Fitting a Minibinder to a Phosphoribulokinase/Uridine Kinase Domain

A protein surface that mixes hydrophobic and charged side chains poses a double problem: a binder must cover the nonpolar groups while leaving nearby charges with water or a suitable partner. The site considered here, on a phosphoribulokinase/uridine kinase domain-containing protein, was such a surface, with leucines set among arginines and acidic residues.

The target sequence was: MLLTLTGGAGAGKTTLATALAADAPRTPVKVLHGDDYYFRTPERGVWTPDEAGVPRLDAGDPRSLDTDRLTQDTDAALEAAEFVIVDGMFAHHIAPRAPHLRFDVFVDLPADLRLARKIRRKCLSENFPLEVLLRNYVEHRREAHYRHVEPARHSCDLVVDGMLAPHILARQVWEAVTNQGLAKPSWSQLE

The starting binder, 65 residues long, was: MEEELSREESIEILEELLEELEEMIEEQEERERAGGDAEDEVFTAEELEELKEEILEVVDRLKSR

In silico complex, binder last:
Amino acid sequence: MLLTLTGGAGAGKTTLATALAADAPRTPVKVLHGDDYYFRTPERGVWTPDEAGVPRLDAGDPRSLDTDRLTQDTDAALEAAEFVIVDGMFAHHIAPRAPHLRFDVFVDLPADLRLARKIRRKCLSENFPLEVLLRNYVEHRREAHYRHVEPARHSCDLVVDGMLAPHILARQVWEAVTNQGLAKPSWSQLE
Amino acid sequence: MEEELSREESIEILEELLEELEEMIEEQEERERAGGDAEDEVFTAEELEELKEEILEVVDRLKSR
Repeated sequence: MLLTLTGGAGAGKTTLATALAADAPRTPVKVLHGDDYYFRTPERGVWTPDEAGVPRLDAGDPRSLDTDRLTQDTDAALEAAEFVIVDGMFAHHIAPRAPHLRFDVFVDLPADLRLARKIRRKCLSENFPLEVLLRNYVEHRREAHYRHVEPARHSCDLVVDGMLAPHILARQVWEAVTNQGLAKPSWSQLE
Repeated sequence: MEEELSREESIEILEELLEELEEMIEEQEERERAGGDAEDEVFTAEELEELKEEILEVVDRLKSR
């Protein structure tokens, strides 16, 4: 079975993926993190220079994600695991060919909280220039999120409130999956 | 080629963010008074206050330049 976790950067997708794997009704469980699948060289992906002229990958553009490699690794994982969890802003876009049942989750967090968390992490902890972060947000990331990420809310099977703790969200997801008959324990099928 | 936001534009964006955080804090305080379980939430009123205070410090630094 494939679970996808989609939502904006900073919405809590990876933390939820970890909690889901810990609470899975069967094993083995495989987790794939979409953040590991962005292109690393300027020949591929969308790159823009920063103010110092250094090329920076635009992670808000789906063309910057190596979707083919993520899909291929997801196909392989589906053959080896009871549950495969894929997190990422564009996780719901993958279309693995291996036979599977699928459940798509959108992790919702207000844009203002996502921005505040990013300022804390990038500017206060990592000393990234605040005015650059805010320009990029206003001119690029806000629109990119609305255009490429937010529409998944309407096509996902479940929208969860990213304000809630990961263990609560994991319980909600597994209950929804079980209530749809997607994750029945193997012993229940022998009865 | 997009330039940096001005100091004034940056302050305006952050002040709007602070207004939104204050609304979220008020809503969260009401839920907690009504018996909400803080262990069930990542963003308690206290955690939202801490975040708001961090953004306020950023604004204060910008205004003092």

Each mutation was judged from a prediction of the interface, so all structures and outcomes were computed rather than measured.

The first round introduced D40R, and with it present, the binder's hold was predicted to loosen. Asp40, in a binder loop, had formed a backbone hydrogen bond with target Ala165 and rested against target Ile168. The arginine variant could not be placed reliably, leaving the cause uncertain, and the starting design stood.

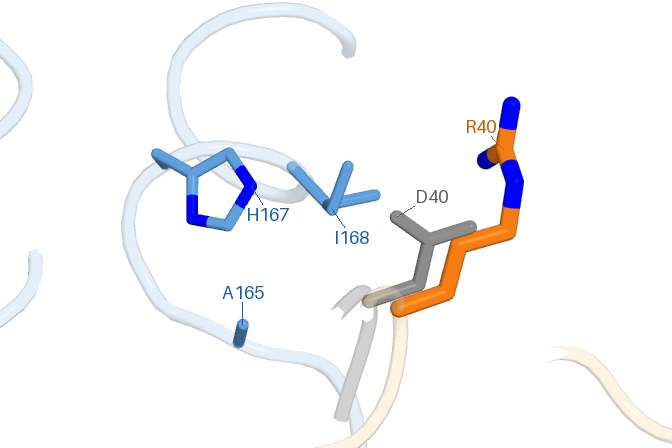
D40R is shown with the old side chain in gray, the new one in orange, and target Ala165, His167 and Ile168 in blue. These views use one predicted model apiece and draw its polar contacts as dashes; the text goes by what most predictions agree on, which may be fewer bonds.

The V42I variant was predicted to bind worse and was dropped. In the same loop, Val42 had hydrogen-bonded to the backbone of target Met163 and lain against Leu164 and Ala165. Isoleucine adds only a methylene group, yet no dependable complex emerged, and the contacts did not explain why.

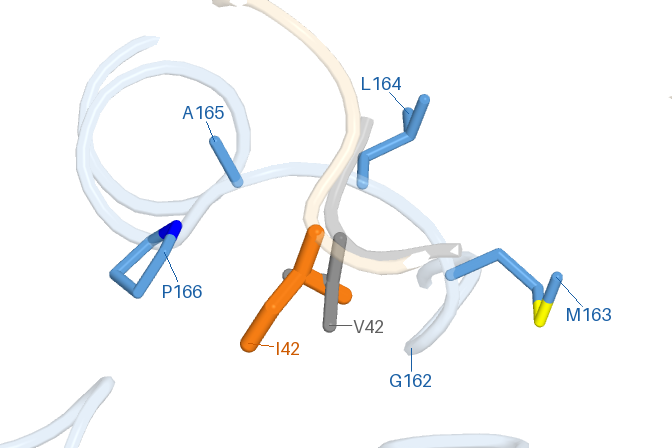
V42I is shown beside target residues Gly162 through Pro166.

For E3S, the expectation was weaker binding. Glu3, in the binder's N-terminal loop, had made a hydrogen bond involving backbone with target Arg135. The serine variant had no well-defined placement to compare, and glutamate stayed.

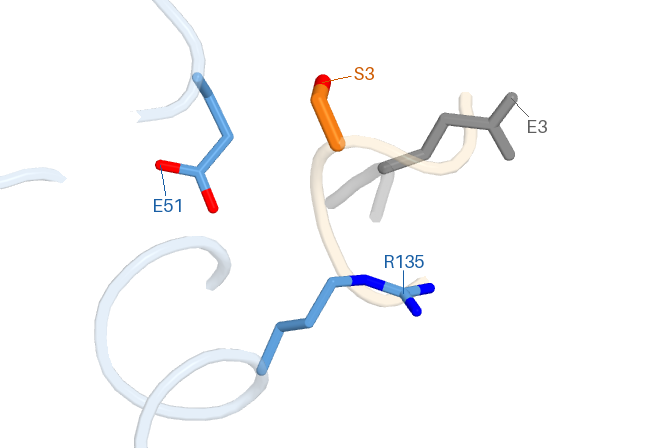
E3S is shown with target Glu51 and Arg135.

The E4G variant looked, in the prediction, like a far better binder than the starting design. Glu4 had lain against target Glu51 and close to target Glu131, an acid between two acids. Glycine only grazed target Glu131, Val132 and Arg135, but binder Glu3 now met target Glu51, and binder Leu5 gained a backbone hydrogen bond with target Glu131. Less repulsion and greater flexibility probably let the loop settle. E4G was carried forward.

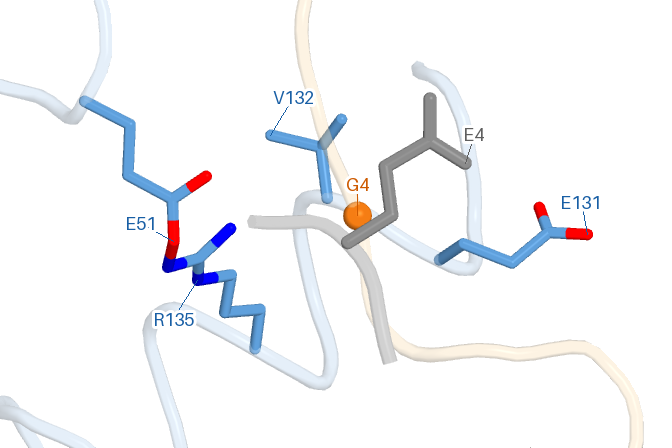
E4G is shown with target Glu51, Glu131, Val132 and Arg135.

Predicted affinity for F43L fell far below that of the best design so far. The binder's loop residue Phe43 had nestled among target Leu109, Leu113, Arg117 and Met163. Leucine, although also hydrophobic, gave no trustworthy complex, for reasons the contacts did not reveal. Phenylalanine was retained.

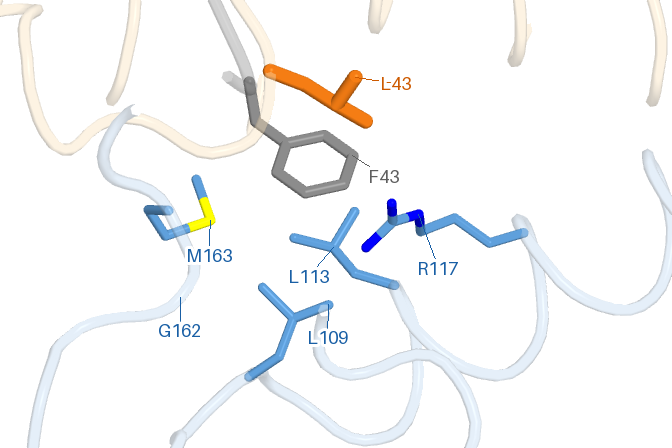
F43L is laid onto the earlier design's pose, beside target Leu109, Leu113, Arg117 and Met163.

After E41Y, the binder was expected to bind more tightly. Glu41 had merely brushed the target loop from Met163 to Ala165, whereas tyrosine lay against Leu164, plausibly because an aromatic ring covers leucine better than a carboxylate does. Elsewhere, binder Leu21 gained contact with target Ala116, while binder Glu3 and Val58 lost contact with target Glu51 and Leu130, respectively. E4G/E41Y became the best design so far.

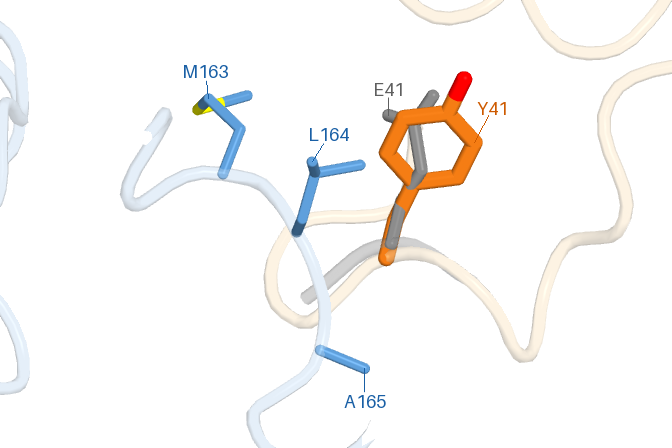
E41Y is shown beside target Met163, Leu164 and Ala165.

With Y41M in place, the modelled grip slackened. Methionine still met target Leu164 and also reached Met163, so touching more residues did not ensure a better result. The rigid ring may have suited this spot better than a flexible chain, and Tyr41 was kept.

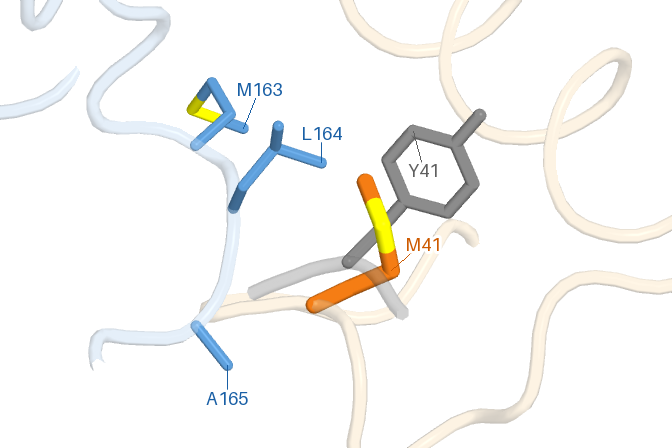
Y41M is shown beside target Met163, Leu164 and Ala165.

The F43E variant brought no predicted gain or loss. Glutamate gave up the ring's contacts with target Leu109, Leu113 and Met163, along with a backbone hydrogen bond to Met163, but stayed against target Arg117 and formed a salt bridge with it. The charge pair may have repaid the lost packing. The mutation was not adopted.

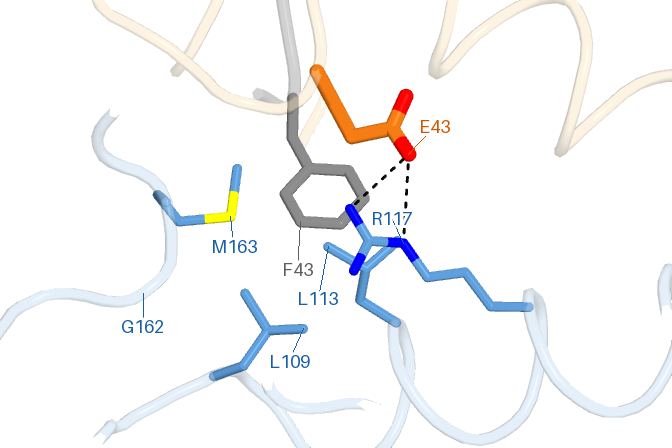
F43E is shown among target Leu109, Leu113, Arg117 and Met163.

The next round tried E54L, which was predicted to weaken binding greatly. Glu54, on the binder's second helix, had formed a salt bridge with target Arg120 and touched Leu124. The leucine variant found no convincing placement and was discarded. Leucine cannot pair with arginine, which suggested that the charge mattered here.

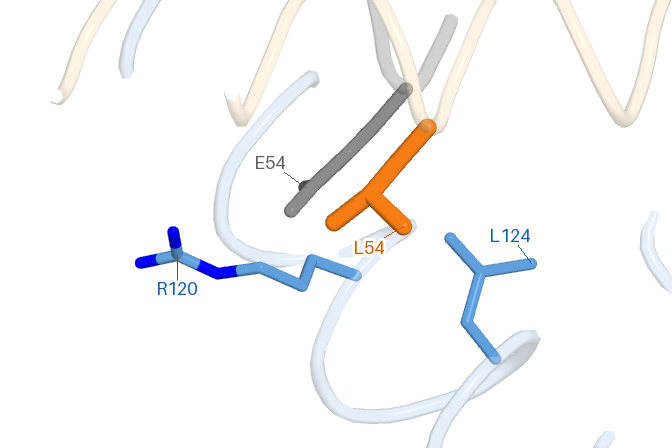
E54L is shown with target Arg120 and Leu124.

As modelled, the L5H variant looked like a far worse binder than the best design so far. Leu5 had tied the N-terminal loop to a target helix, contacting Leu134 and Arg135 and hydrogen-bonding to the Glu131 backbone. With histidine, the binding arrangement became uncertain. A polar ring was probably a poor substitute on this patch, and leucine remained.

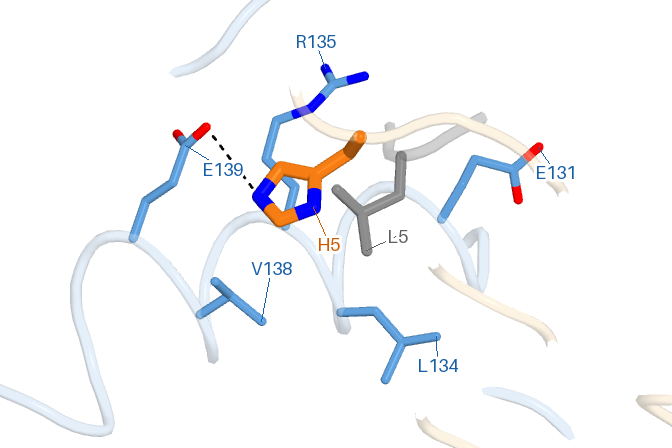
L5H is shown with target Glu131, Leu134, Arg135 and Val138.

Computed affinity for F43I showed little departure from the best design so far. Isoleucine preserved the packing partners of Phe43 and its backbone bond to target Met163. Binder Gln28 also reached that methionine, and binder Glu47 formed a salt bridge with target Arg120, without net benefit. Why isoleucine and glutamate were tolerated when leucine was not remained unclear, although leucine had been tested before E41Y. Phe43 stayed.

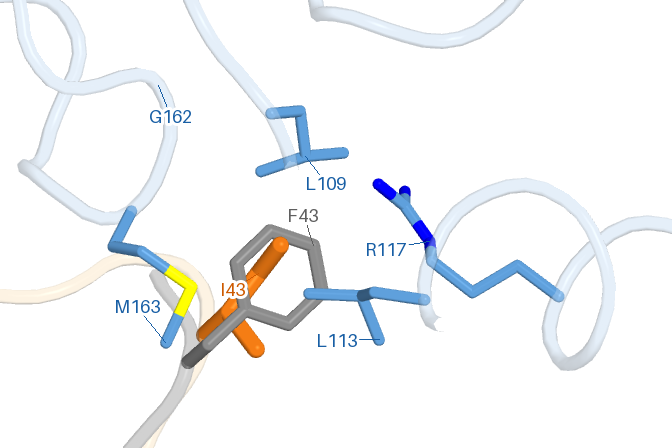
F43I is shown among target Leu109, Leu113, Arg117 and Met163.

After R65Q, the binder was expected to bind much as before. Its terminal Arg65 had formed a salt bridge with target Glu131, whereas glutamine made no lasting contact. An ion pair at a chain end, where motion and water compete with it, may contribute little. The best design so far was unchanged.

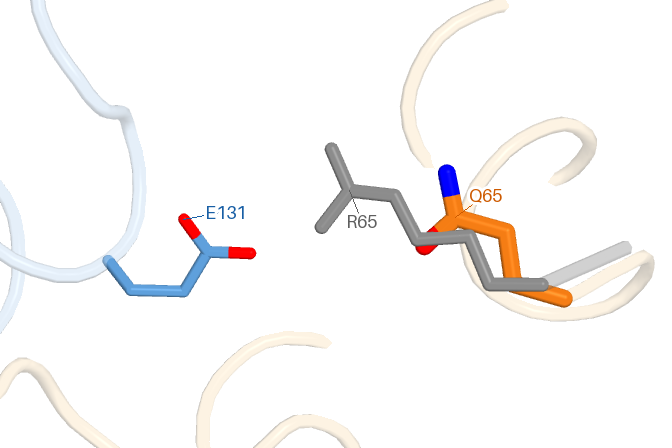
R65Q is shown with target Glu131.

Once V42W was present, the predicted hold tightened. Valine had been touching target Ala165 and Pro166. Tryptophan gave up Ala165, kept Pro166 and the backbone bond to target Met163, and extended to target Gly12 and Thr15. Binder Glu3 also regained contact with target Glu51. The large indole apparently reached surface beyond the span of valine or isoleucine, and V42W joined the retained mutations.

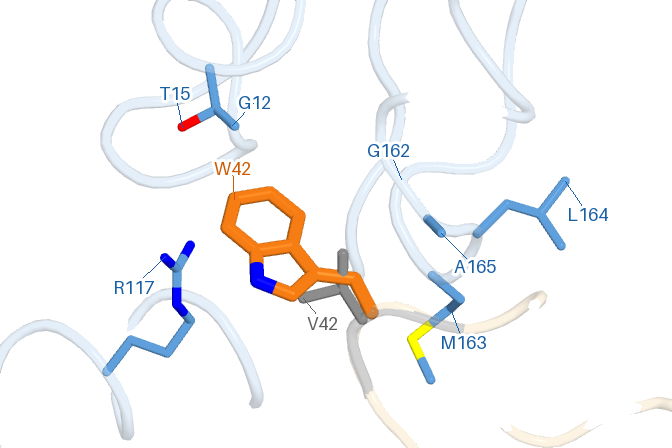
V42W is shown with target Gly12, Thr15, Arg117 and Gly162 through Ala165.

The E3Y variant was predicted to bind about equally well and was set aside. Glu3 had pressed against target Glu51 despite their like charges, while tyrosine only skimmed target Arg135. Relief of repulsion and loss of contact may have cancelled. Serine had fared worse here, but in a loop that still carried Glu4.

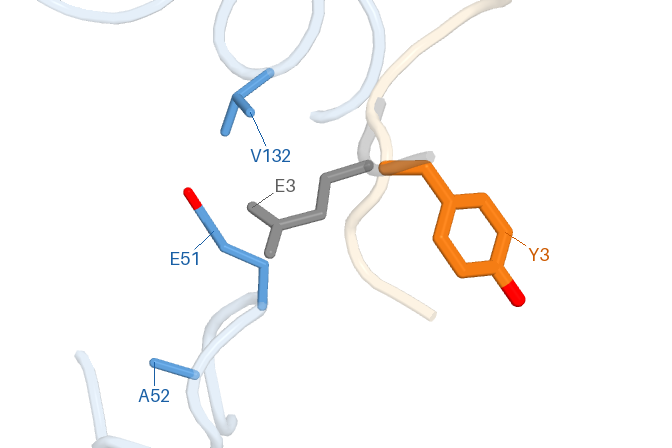
E3Y is shown near target Glu51, Ala52 and Val132.

For V58Q, the expectation was essentially unchanged binding. Val58, on the binder's second helix, had touched target Leu124, and glutamine reached Leu130 as well. A polar amide presumably gained little from lying against leucines, and valine was kept.

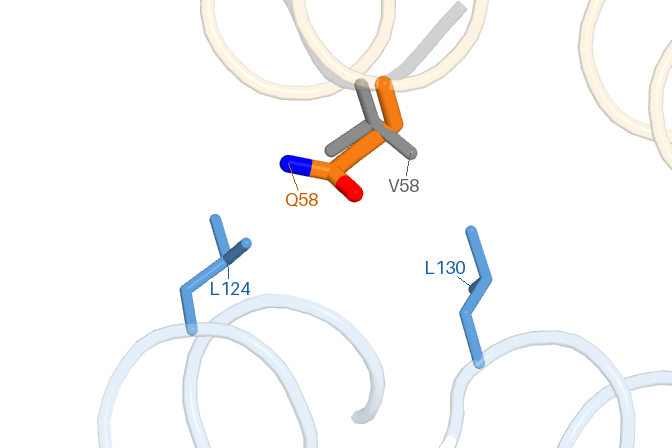
V58Q is shown with target Leu124 and Leu130.

The I55K variant looked far worse in predicted binding than the best design so far. Ile55, also on the second helix, had rested on target Ile119, and the lysine variant could not be positioned with any certainty. The cost of burying a charge against a hydrophobic residue was a likely cause, and the mutation was rejected.

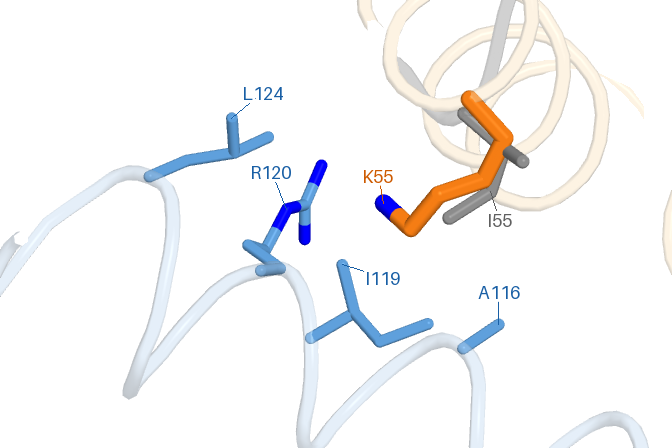
I55K is shown with target Ala116, Ile119, Arg120 and Leu124.

The best design overall, predicted to bind far better than the start, was E4G/E41Y/V42W: MEEGLSREESIEILEELLEELEEMIEEQEERERAGGDAEDYWFTAEELEELKEEILEVVDRLKSR

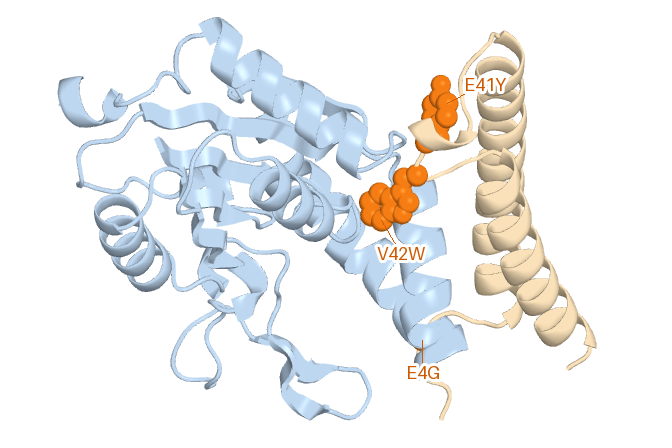
The final complex is shown with the target in pale blue, the binder in pale orange, and side chains that differ from the start as orange spheres.

Taken together, the predictions favored a binder with hydrophobic helical faces and two well-seated loops. On the first helix, Ile13, Leu14, Leu17, Leu21 and Met24 lay against the target, although none was varied. On the second, position 54 called for an acid facing target Arg120, and position 55 for a nonpolar side chain on target Ile119. The N-terminal loop did best with glycine at 4 and leucine at 5. The central loop did best with aspartate at 40, tyrosine at 41 and tryptophan at 42, with backbone hydrogen bonds to target Met163 and Ala165.

Binder position 43 accepted phenylalanine, isoleucine or glutamate, position 3 accepted tyrosine, and positions 58 and 65 accepted glutamine. The predictions argued most strongly against glutamate at 4 beside the target's acids, histidine at 5, lysine at 55 and leucine at 43 or 54, and less strongly against serine at 3, arginine at 40, methionine at 41 and isoleucine at 42.